# Reading a nanobody interface with the Curtobacterium tail terminator

The target is the tail terminator from Curtobacterium: MNVYGQWPNVERLLLTYLKQETGVTVYTETPSNLETRVPAVVVERIPGGFGEDYEKTFVVDVTAFAATRGAVWDLVQKLEVAMVRCPLFDEVREPDSFGMVAYSNPALRRAVGTYELDARPQ

The starting binder is a nanobody, numbered sequentially along its chain: EVQLVESGGGLVQPGRSLTLSCAASGFTVSNSFLGWYRQAPGKQRELVAAISGDFTIYADSVKGRFTISRDNAKNSIYLQMNSLRPEDTALYYCARIDYGGEGEKLVWGQGTQVTVSS

Computed backbone of the complex, before any changes:
């Protein structure tokens, strides 16, 4: 155990926070039957974090899924506001803005943004 | 068996305060993500506040007026509700917030009624 406590589960924290702020279901992995669940958000912790025993940067991808390009951008606008206002972390940084990313299912559209989250152990 | 038991609801006048309590059994609150939800007549259940470790989340409609807290020794969470308004009238639920591949999964208490009226 880290002498400063345990690291927060950043995916779970964001899942509940972003559901509250956007009104759509947030997942920590892409669900089956996604085409019946959109609009939806997926939050996934990815490699690239760094830090020390008392403060660590976590990196997450936030993906907005919807049936149309317009609905994706409407959801992204809510996500960008929510992440800028997010009180859960010491700092929230967006090194890459949301961008459209091709998806294998042609009935769906997605945009992906990457965030750096600074957190302390609890 | 996991149980969540809410208490402290009642009838109060606008502008007054009320404290809700939620006693947990079958698990420890210190290791859990817990929240208060409410459901007004004819509306869907909505998050009011949630707590995990030192992290707190509040709905915009209650920020600055409501405070969620945890007492690990009593295995309980609380909702301090100040400056109550008629639109805060609802059935308030305590819930444990679990996660899985289908997203958020909630384990509910039975609820406590809060009515804000003259």
């Amino acid at each position: 155990m880290n002498v400063y406590g345990q690291w927060p589960n950043v995916e779970r924290l964001l899942l509940t926070y972003l559901k509250q702020e956007t009104g759509v279901t947030v997942y920590t992995e892409t669900p089956s039957n996604l085409e019946t669940r959109v609009p939806a958000v997926v939050v996934e912790r990815i490699p690239g974090g760094f830090g020390e025993d008392y403060e660590k940067t976590f990196v997450v991808d936030v993906t907005a899924f919807a049936a149309t390009r317009g609905a994706v951008w409407d959801l992204v606008q809510k996500l960008e506001v929510a992440m800028v206002r997010c009180p859960l972390f010491d700092e929230v940084r967006e090194p890459d803005s949301f961008g459209m990313v091709a998806y294998s299912n042609p009935a769906l559209r997605r945009a992906v943004g990457t965030y750096e989250l600074d957190a302390r152990p609890q | 068996e996991v149980q969540l038991v809410e208490s402290g609801g009642g009838l109060v006048q606008p502008g007054r305060s009320l404290t809700l309590s939620c006693a947990a059994s079958g698990f420890t609150v210190s290791n859990s993500f817990l929240g208060w939800y409410r459901q007004a007549p004819g509306k869907q259940r909505e998050l009011v506040a949630a707590i995990s470790g030192d992290f707190t989340i509040y709905a915009d409609s209650v920020k600055g007026r409501f405070t969620i807290s945890r007492d690990n020794a009593k295995n309980s969470i609380y909702l301090q509700m100040n400056s109550l308004r008629p639109e805060d009238t609802a059935l308030y639920y305590c819930a444990r917030i679990d996660y899985g591949g289908e997203g958020e999964k909630l384990v509910w208490g039975q609820g406590t009624q809060v009515t804000v009226s003259s």

Every structure and binding outcome here is a computed prediction, and none has been measured.

## The CDR loops at target R12, T16 and Q122

The first variant combines binder mutations F33L and I97W. F33, in CDR1, rests against the target's helical residues R12, L13 and T16, while I97, in CDR3, makes a backbone hydrogen bond to R12. If both are introduced, the predicted verdict is impaired binding. The variant cannot be placed reliably on the target, so its contacts are unknown. A bulky tryptophan may crowd the helix, though the pair does not isolate that effect. The starting sequence remains the working design.

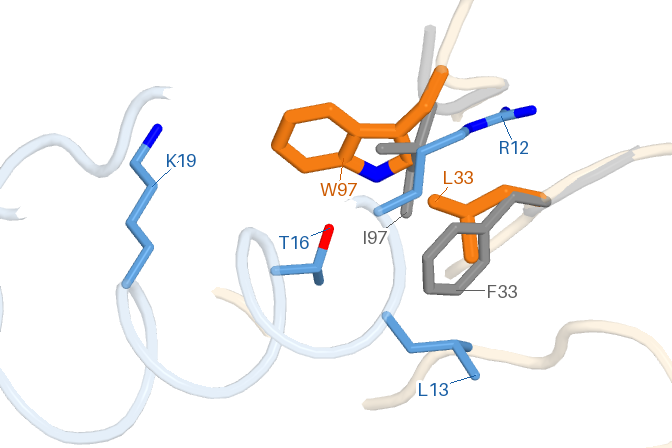
F33L and I97W are overlaid on the earlier pose near target R12, L13, T16 and K19, with old side chains gray, new ones orange and target residues blue. Throughout, dashed lines are the polar contacts of just the one model drawn; the discussion ignores those that don't recur across predictions.

G53R and D54K put two positive charges into CDR2. Binder G53 only grazes Q122, the target's last residue, while D54 lies against it and makes a backbone hydrogen bond to it. With both in place, predicted binding is weaker than for the working design. No dependable pose emerges. The loop may need glycine's flexibility, or may accommodate two long cationic side chains poorly.

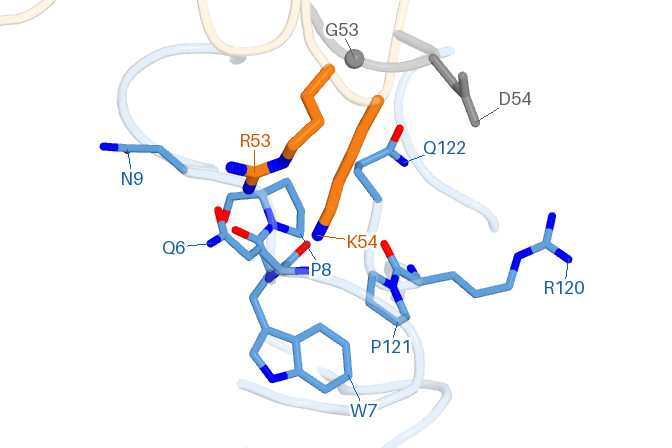
G53R and D54K are overlaid on the earlier pose near target P8, N9, R120 and Q122.

Y99P and E104D change CDR3. Binder Y99 contacts target R12 and L15 and hydrogen bonds to T16 and the R12 backbone. Binder E104 touches target L15, hydrogen bonds to T16 and forms a salt bridge with K19. The resulting complex is predicted to be looser, and its geometry is uncertain. Proline removes the aromatic ring and hydroxyl, and aspartate shortens the acid's reach, so either could undo these contacts.

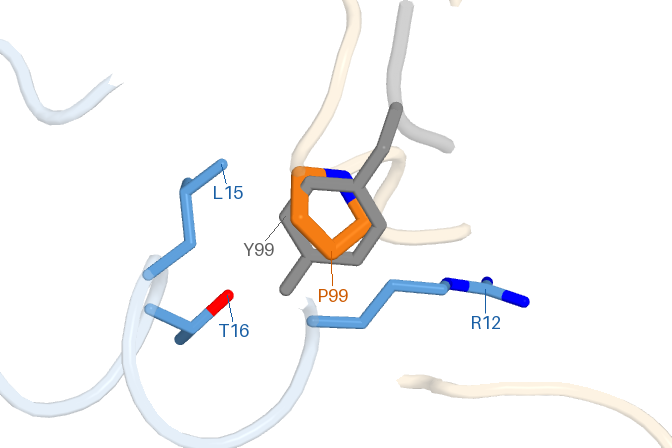
Y99P is superimposed on the earlier pose beside target R12, L15 and T16.

D54Q and F55L remove a charge and a ring from CDR2. Binder D54 meets target Q122, and F55 sits among target P8, L13, L88 and Q122. For this variant, predicted affinity improves, and both mutations enter the working design. Q54 keeps the backbone hydrogen bond, while L55 rests only against Q122. These reduced contacts do not explain the gain, and neither mutation can be credited alone.

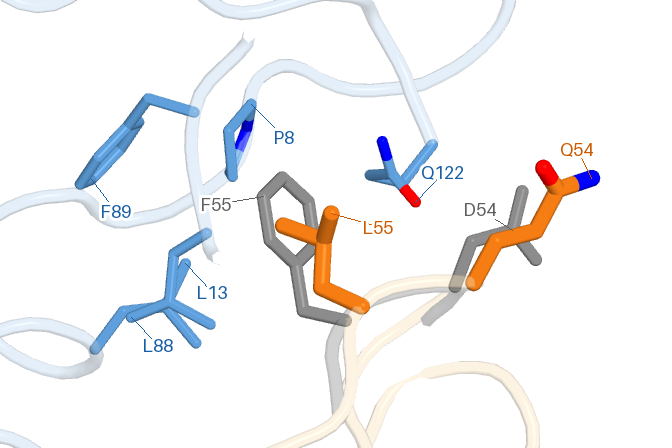
D54Q and F55L are shown with target P8, L13, L88, F89 and Q122.

## CDR3 and the surface around target R37

G53H and E102V alter the binder glycine that brushes target Q122 and the CDR3 glutamate that forms a salt bridge with target R37. Relative to the working design, they make a far poorer predicted binder. Its placement is unresolved. Valine cannot pair with arginine's charge, which is a plausible cost, although histidine may also disturb CDR2.

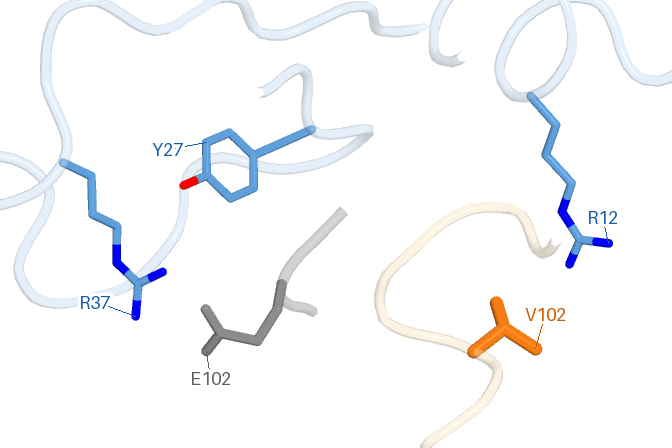
E102V is overlaid on the earlier pose with target R12, Y27 and R37.

Y99V and E102R replace the binder tyrosine lying against target R12, L15 and T16, and the acid paired with R37. The expected effect on affinity is strongly detrimental. There is no trustworthy structure to inspect, but arginine would probably repel target R37, and valine offers neither tyrosine's reach nor its hydroxyl.

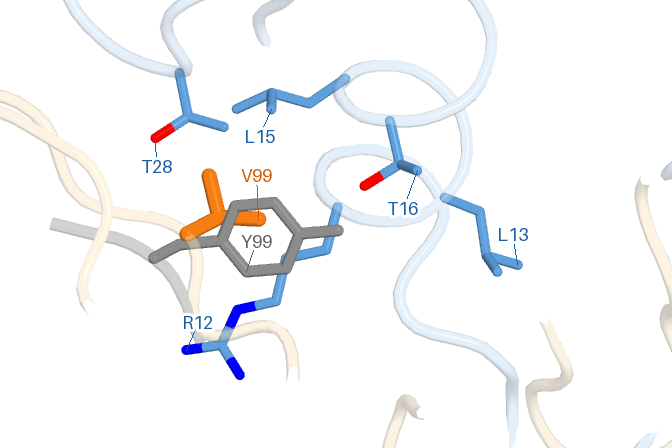
Y99V is set on the earlier pose among target R12, L13, L15 and T16.

G53N and E102Q put neutral amides at the binder positions beside target Q122 and R37, respectively. If they are introduced, predicted binding is severely impaired, and the new contacts cannot be assigned. Glutamine has nearly the shape of glutamate, which suggests that the charge itself matters. The simultaneous loss of glycine keeps that inference tentative.

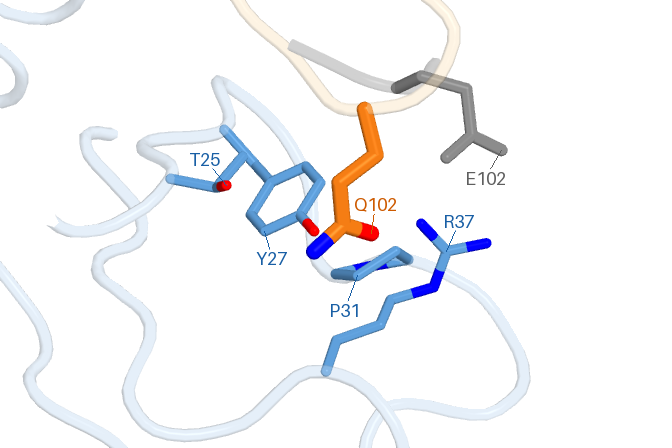
E102Q is superimposed on the earlier pose near target T25, Y27, P31 and R37.

E102I and E104I make both CDR3 acids hydrophobic. Binder E102 pairs with target R37, while E104 pairs with target K19 and lies against L15 and T16. With the isoleucines in place, predicted binding is far weaker than for the working design. No reliable arrangement is found. Nonpolar side chains probably cannot compensate for leaving two positive target residues without their partners.

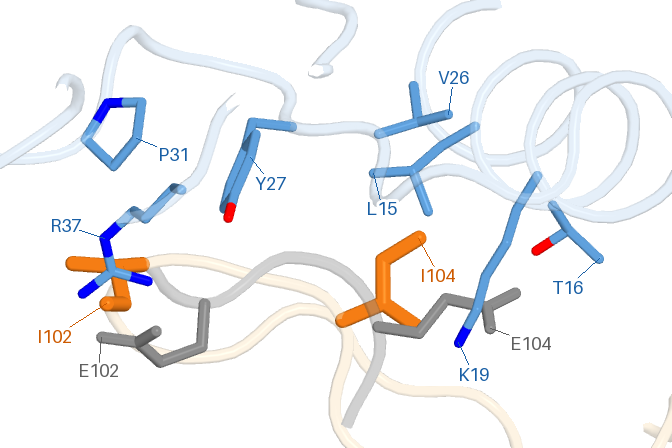
E102I and E104I are overlaid on the earlier pose near target L15, T16, K19 and R37.

G101M adds a side chain to CDR3 where glycine only skims the target's loop residues Y27, E29 and P31. The complex is predicted to be tighter, and M101 joins the working design. The methionine lies against target E29, and contacts shift elsewhere. Binder framework residue L47 gains contact with target T16 and a backbone hydrogen bond to Q20, and binder S52 meets target N9. Binder I57 loses contact with target T16, as Y99 does with target R12, while binder D60 is no longer close to the like charge of target E21. The benefit may come from both local packing and a resettling of the interface.

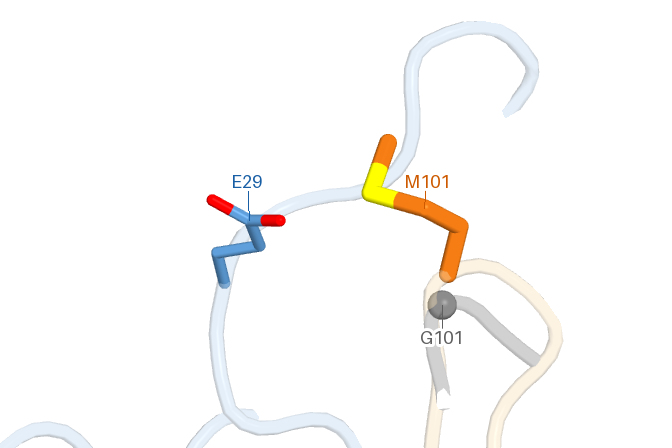
G101M is shown beside target E29.

## Along the target helix from N9 to T16

G53H and L55R both change CDR2. In the current working design, binder G53 lightly touches target N9, and L55 nestles against target N9, V10 and L13. For this variant, predicted affinity declines sharply. Its pose is uncertain, but arginine would bring a charge to a largely nonpolar patch, and histidine may not fit where glycine does.

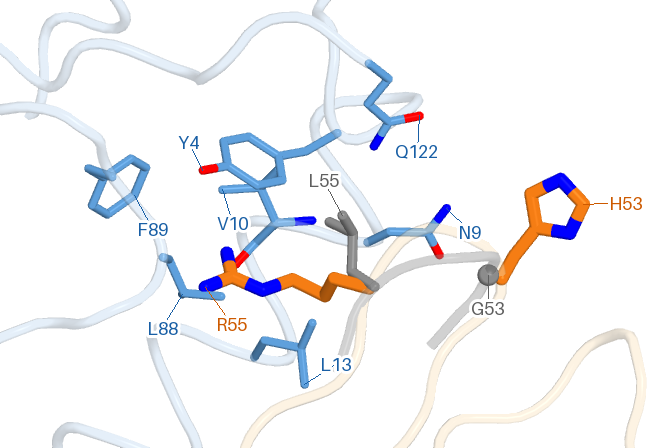
G53H and L55R are set on the earlier pose near target N9, V10, L13 and L88.

I97L exchanges one isomer for another at a CDR3 position that now makes only glancing contact with target T16. Relative to the working design, it makes a much poorer predicted binder. No clear pose results, and so slight a contact does not explain the loss. Isoleucine branches closer to the backbone than leucine or tryptophan and may help shape CDR3, which would also fit the earlier variant containing I97W.

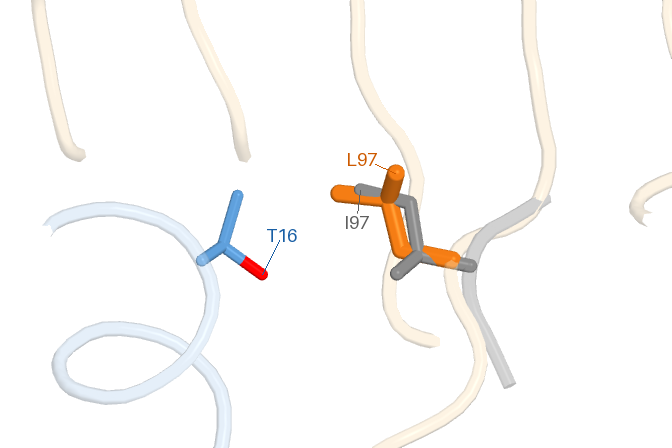
I97L is overlaid on the earlier pose beside target T16.

F33N and G53Y replace the binder ring covering target R12, L13 and T16 with a small amide, and add a ring at the glycine near target N9. The expected effect on affinity is highly unfavorable. The contacts cannot be read with confidence. Asparagine is probably a poor partner for the nonpolar target L13, and tyrosine could crowd CDR2.

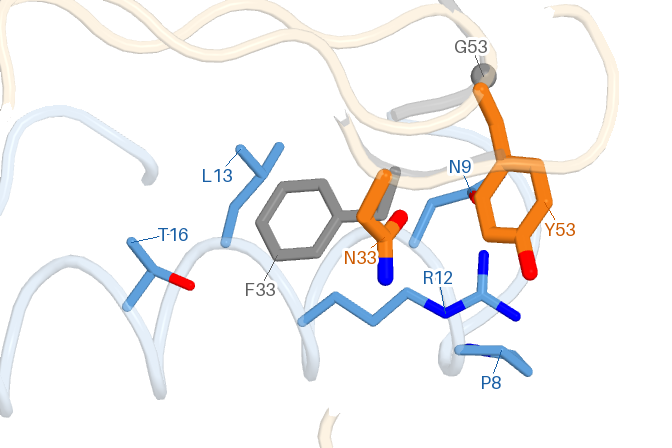
F33N and G53Y are superimposed on the earlier pose with target N9, R12, L13 and T16.

F33L and G103W shrink the binder side chain over target R12, L13 and T16 and enlarge a CDR3 glycine that brushes target T25, V26 and Y27. If both are introduced, the prediction is a large impairment. The binder has no well-defined placement. Tryptophan may collide with the target loop or distort the backbone between binder E102 and E104, though it is not tested alone.

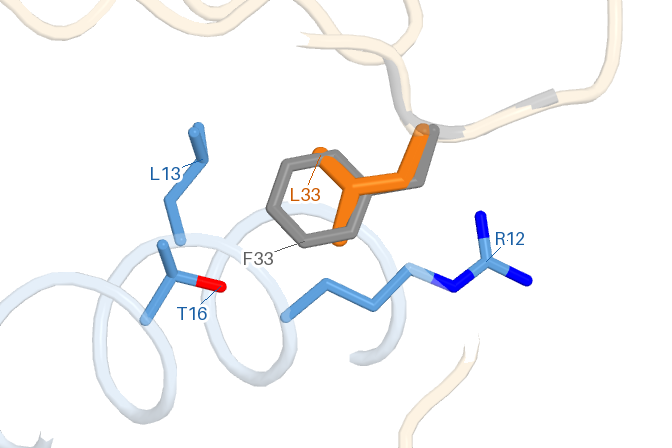
F33L is set on the earlier pose against target R12, L13 and T16.

T56I removes a hydroxyl from a CDR2 residue that has only marginal contact with target L13 and L88. With it in place, predicted binding is much weaker than for the working design. Isoleucine touches the same residues just as lightly, but binder S52 loses its hydrogen bond to target R12. Threonine may therefore help hold CDR2 in shape, while the added hydrophobic surface finds little to cover.

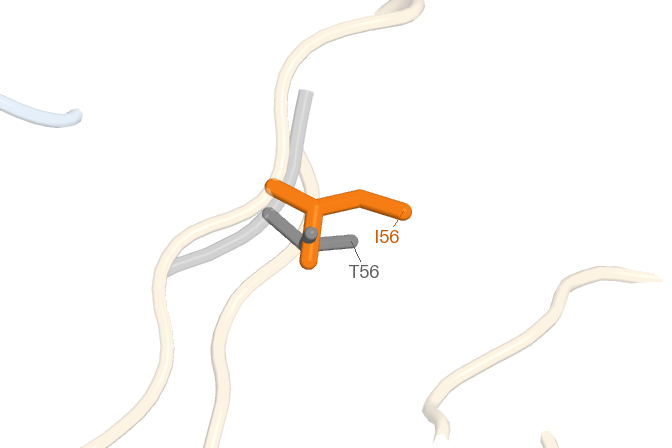
T56I is shown with no target residue close enough to be drawn.

G53K and L55I put a lysine at the binder glycine that skims target N9 and move the branch point of the side chain lying against target N9, V10 and L13. The complex is predicted to be far looser than with the working design, and the pose is too uncertain to reveal new contacts. Every variant that replaces G53 has fared worse, which suggests that the loop needs glycine there. That position is never mutated alone, however, and isoleucine may also fit the helix less well than leucine.

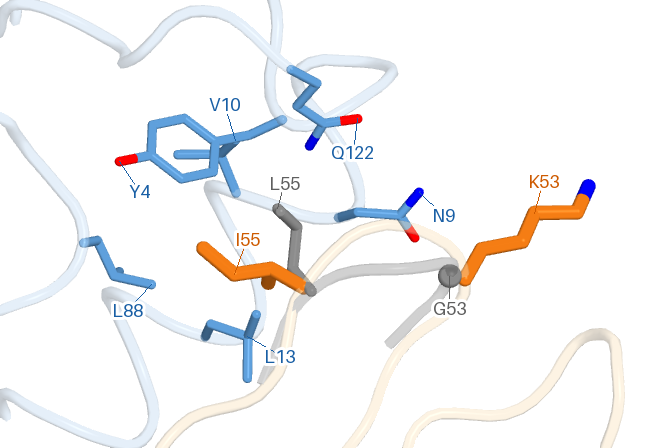
G53K and L55I are overlaid on the earlier pose near target N9, V10, L13 and L88.

F33L and M101Q change the binder ring against target R12, L13 and T16 and the methionine against target E29. For this variant, predicted affinity improves, and both mutations are carried forward. L33 keeps contact with R12 and L13 but leaves T16, Q101 only grazes target Y27, E29 and P31, and binder Y99 regains contact with target R12. Leucine may leave more room at the helix, or glutamine may suit the polar loop surface, but their contributions cannot be separated. Since F33L is acceptable here, the tryptophans become the likelier causes of the losses in its earlier pairings.

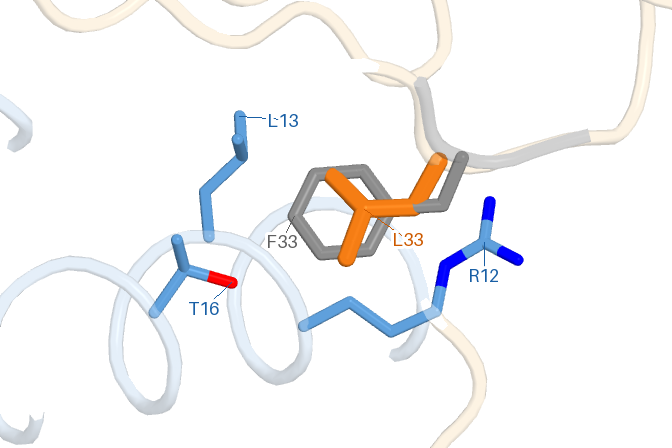
F33L is shown with target R12, L13 and T16.

## The whole interface

The best design overall carries F33L, D54Q, F55L and G101Q. It is predicted to bind far better than the start, with a confidently modelled interface.

Its sequence is: EVQLVESGGGLVQPGRSLTLSCAASGFTVSNSLLGWYRQAPGKQRELVAAISGQLTIYADSVKGRFTISRDNAKNSIYLQMNSLRPEDTALYYCARIDYGQEGEKLVWGQGTQVTVSS

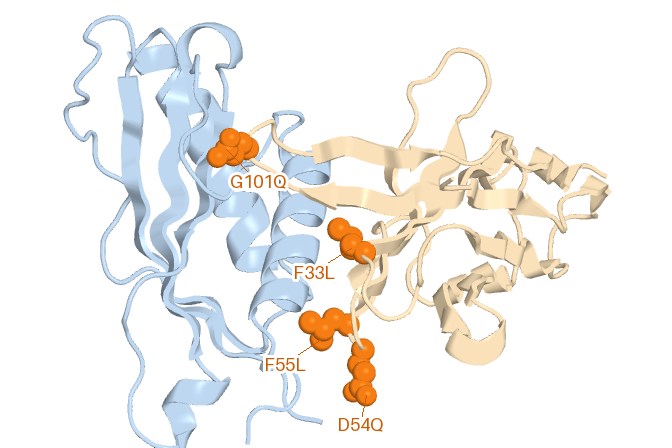
The final complex shows the target in pale blue and the binder in pale orange, with side chains that differ from the start as orange spheres.

The predictions favor medium-sized aliphatic side chains along the target helix. Binder L33, L55 and I57 converge on target L13, with I57 also reaching target T16, Y17, P87 and L88, and framework L47 covering target T16 and Q20. Hydrogen bonds accompany this packing: binder N31 engages target R12 through a backbone bond, the small polar S52 bonds to target N9 and R12, and Y99 bonds to target T16 while lying against R12 and L15. The favored design also keeps acids opposite the target's positive charges, with binder D60, E102 and E104 paired to target R85, R37 and K19, respectively.

The predictions most directly favor keeping binder T56 and I97, where single, modest mutations are very costly despite little target contact. On the less certain evidence of paired mutations, they also argue against replacing G53 or Y99, removing the CDR3 charges, shortening E104, putting asparagine at position 33 or arginine or isoleucine at 55, and placing tryptophan at 97 or 103.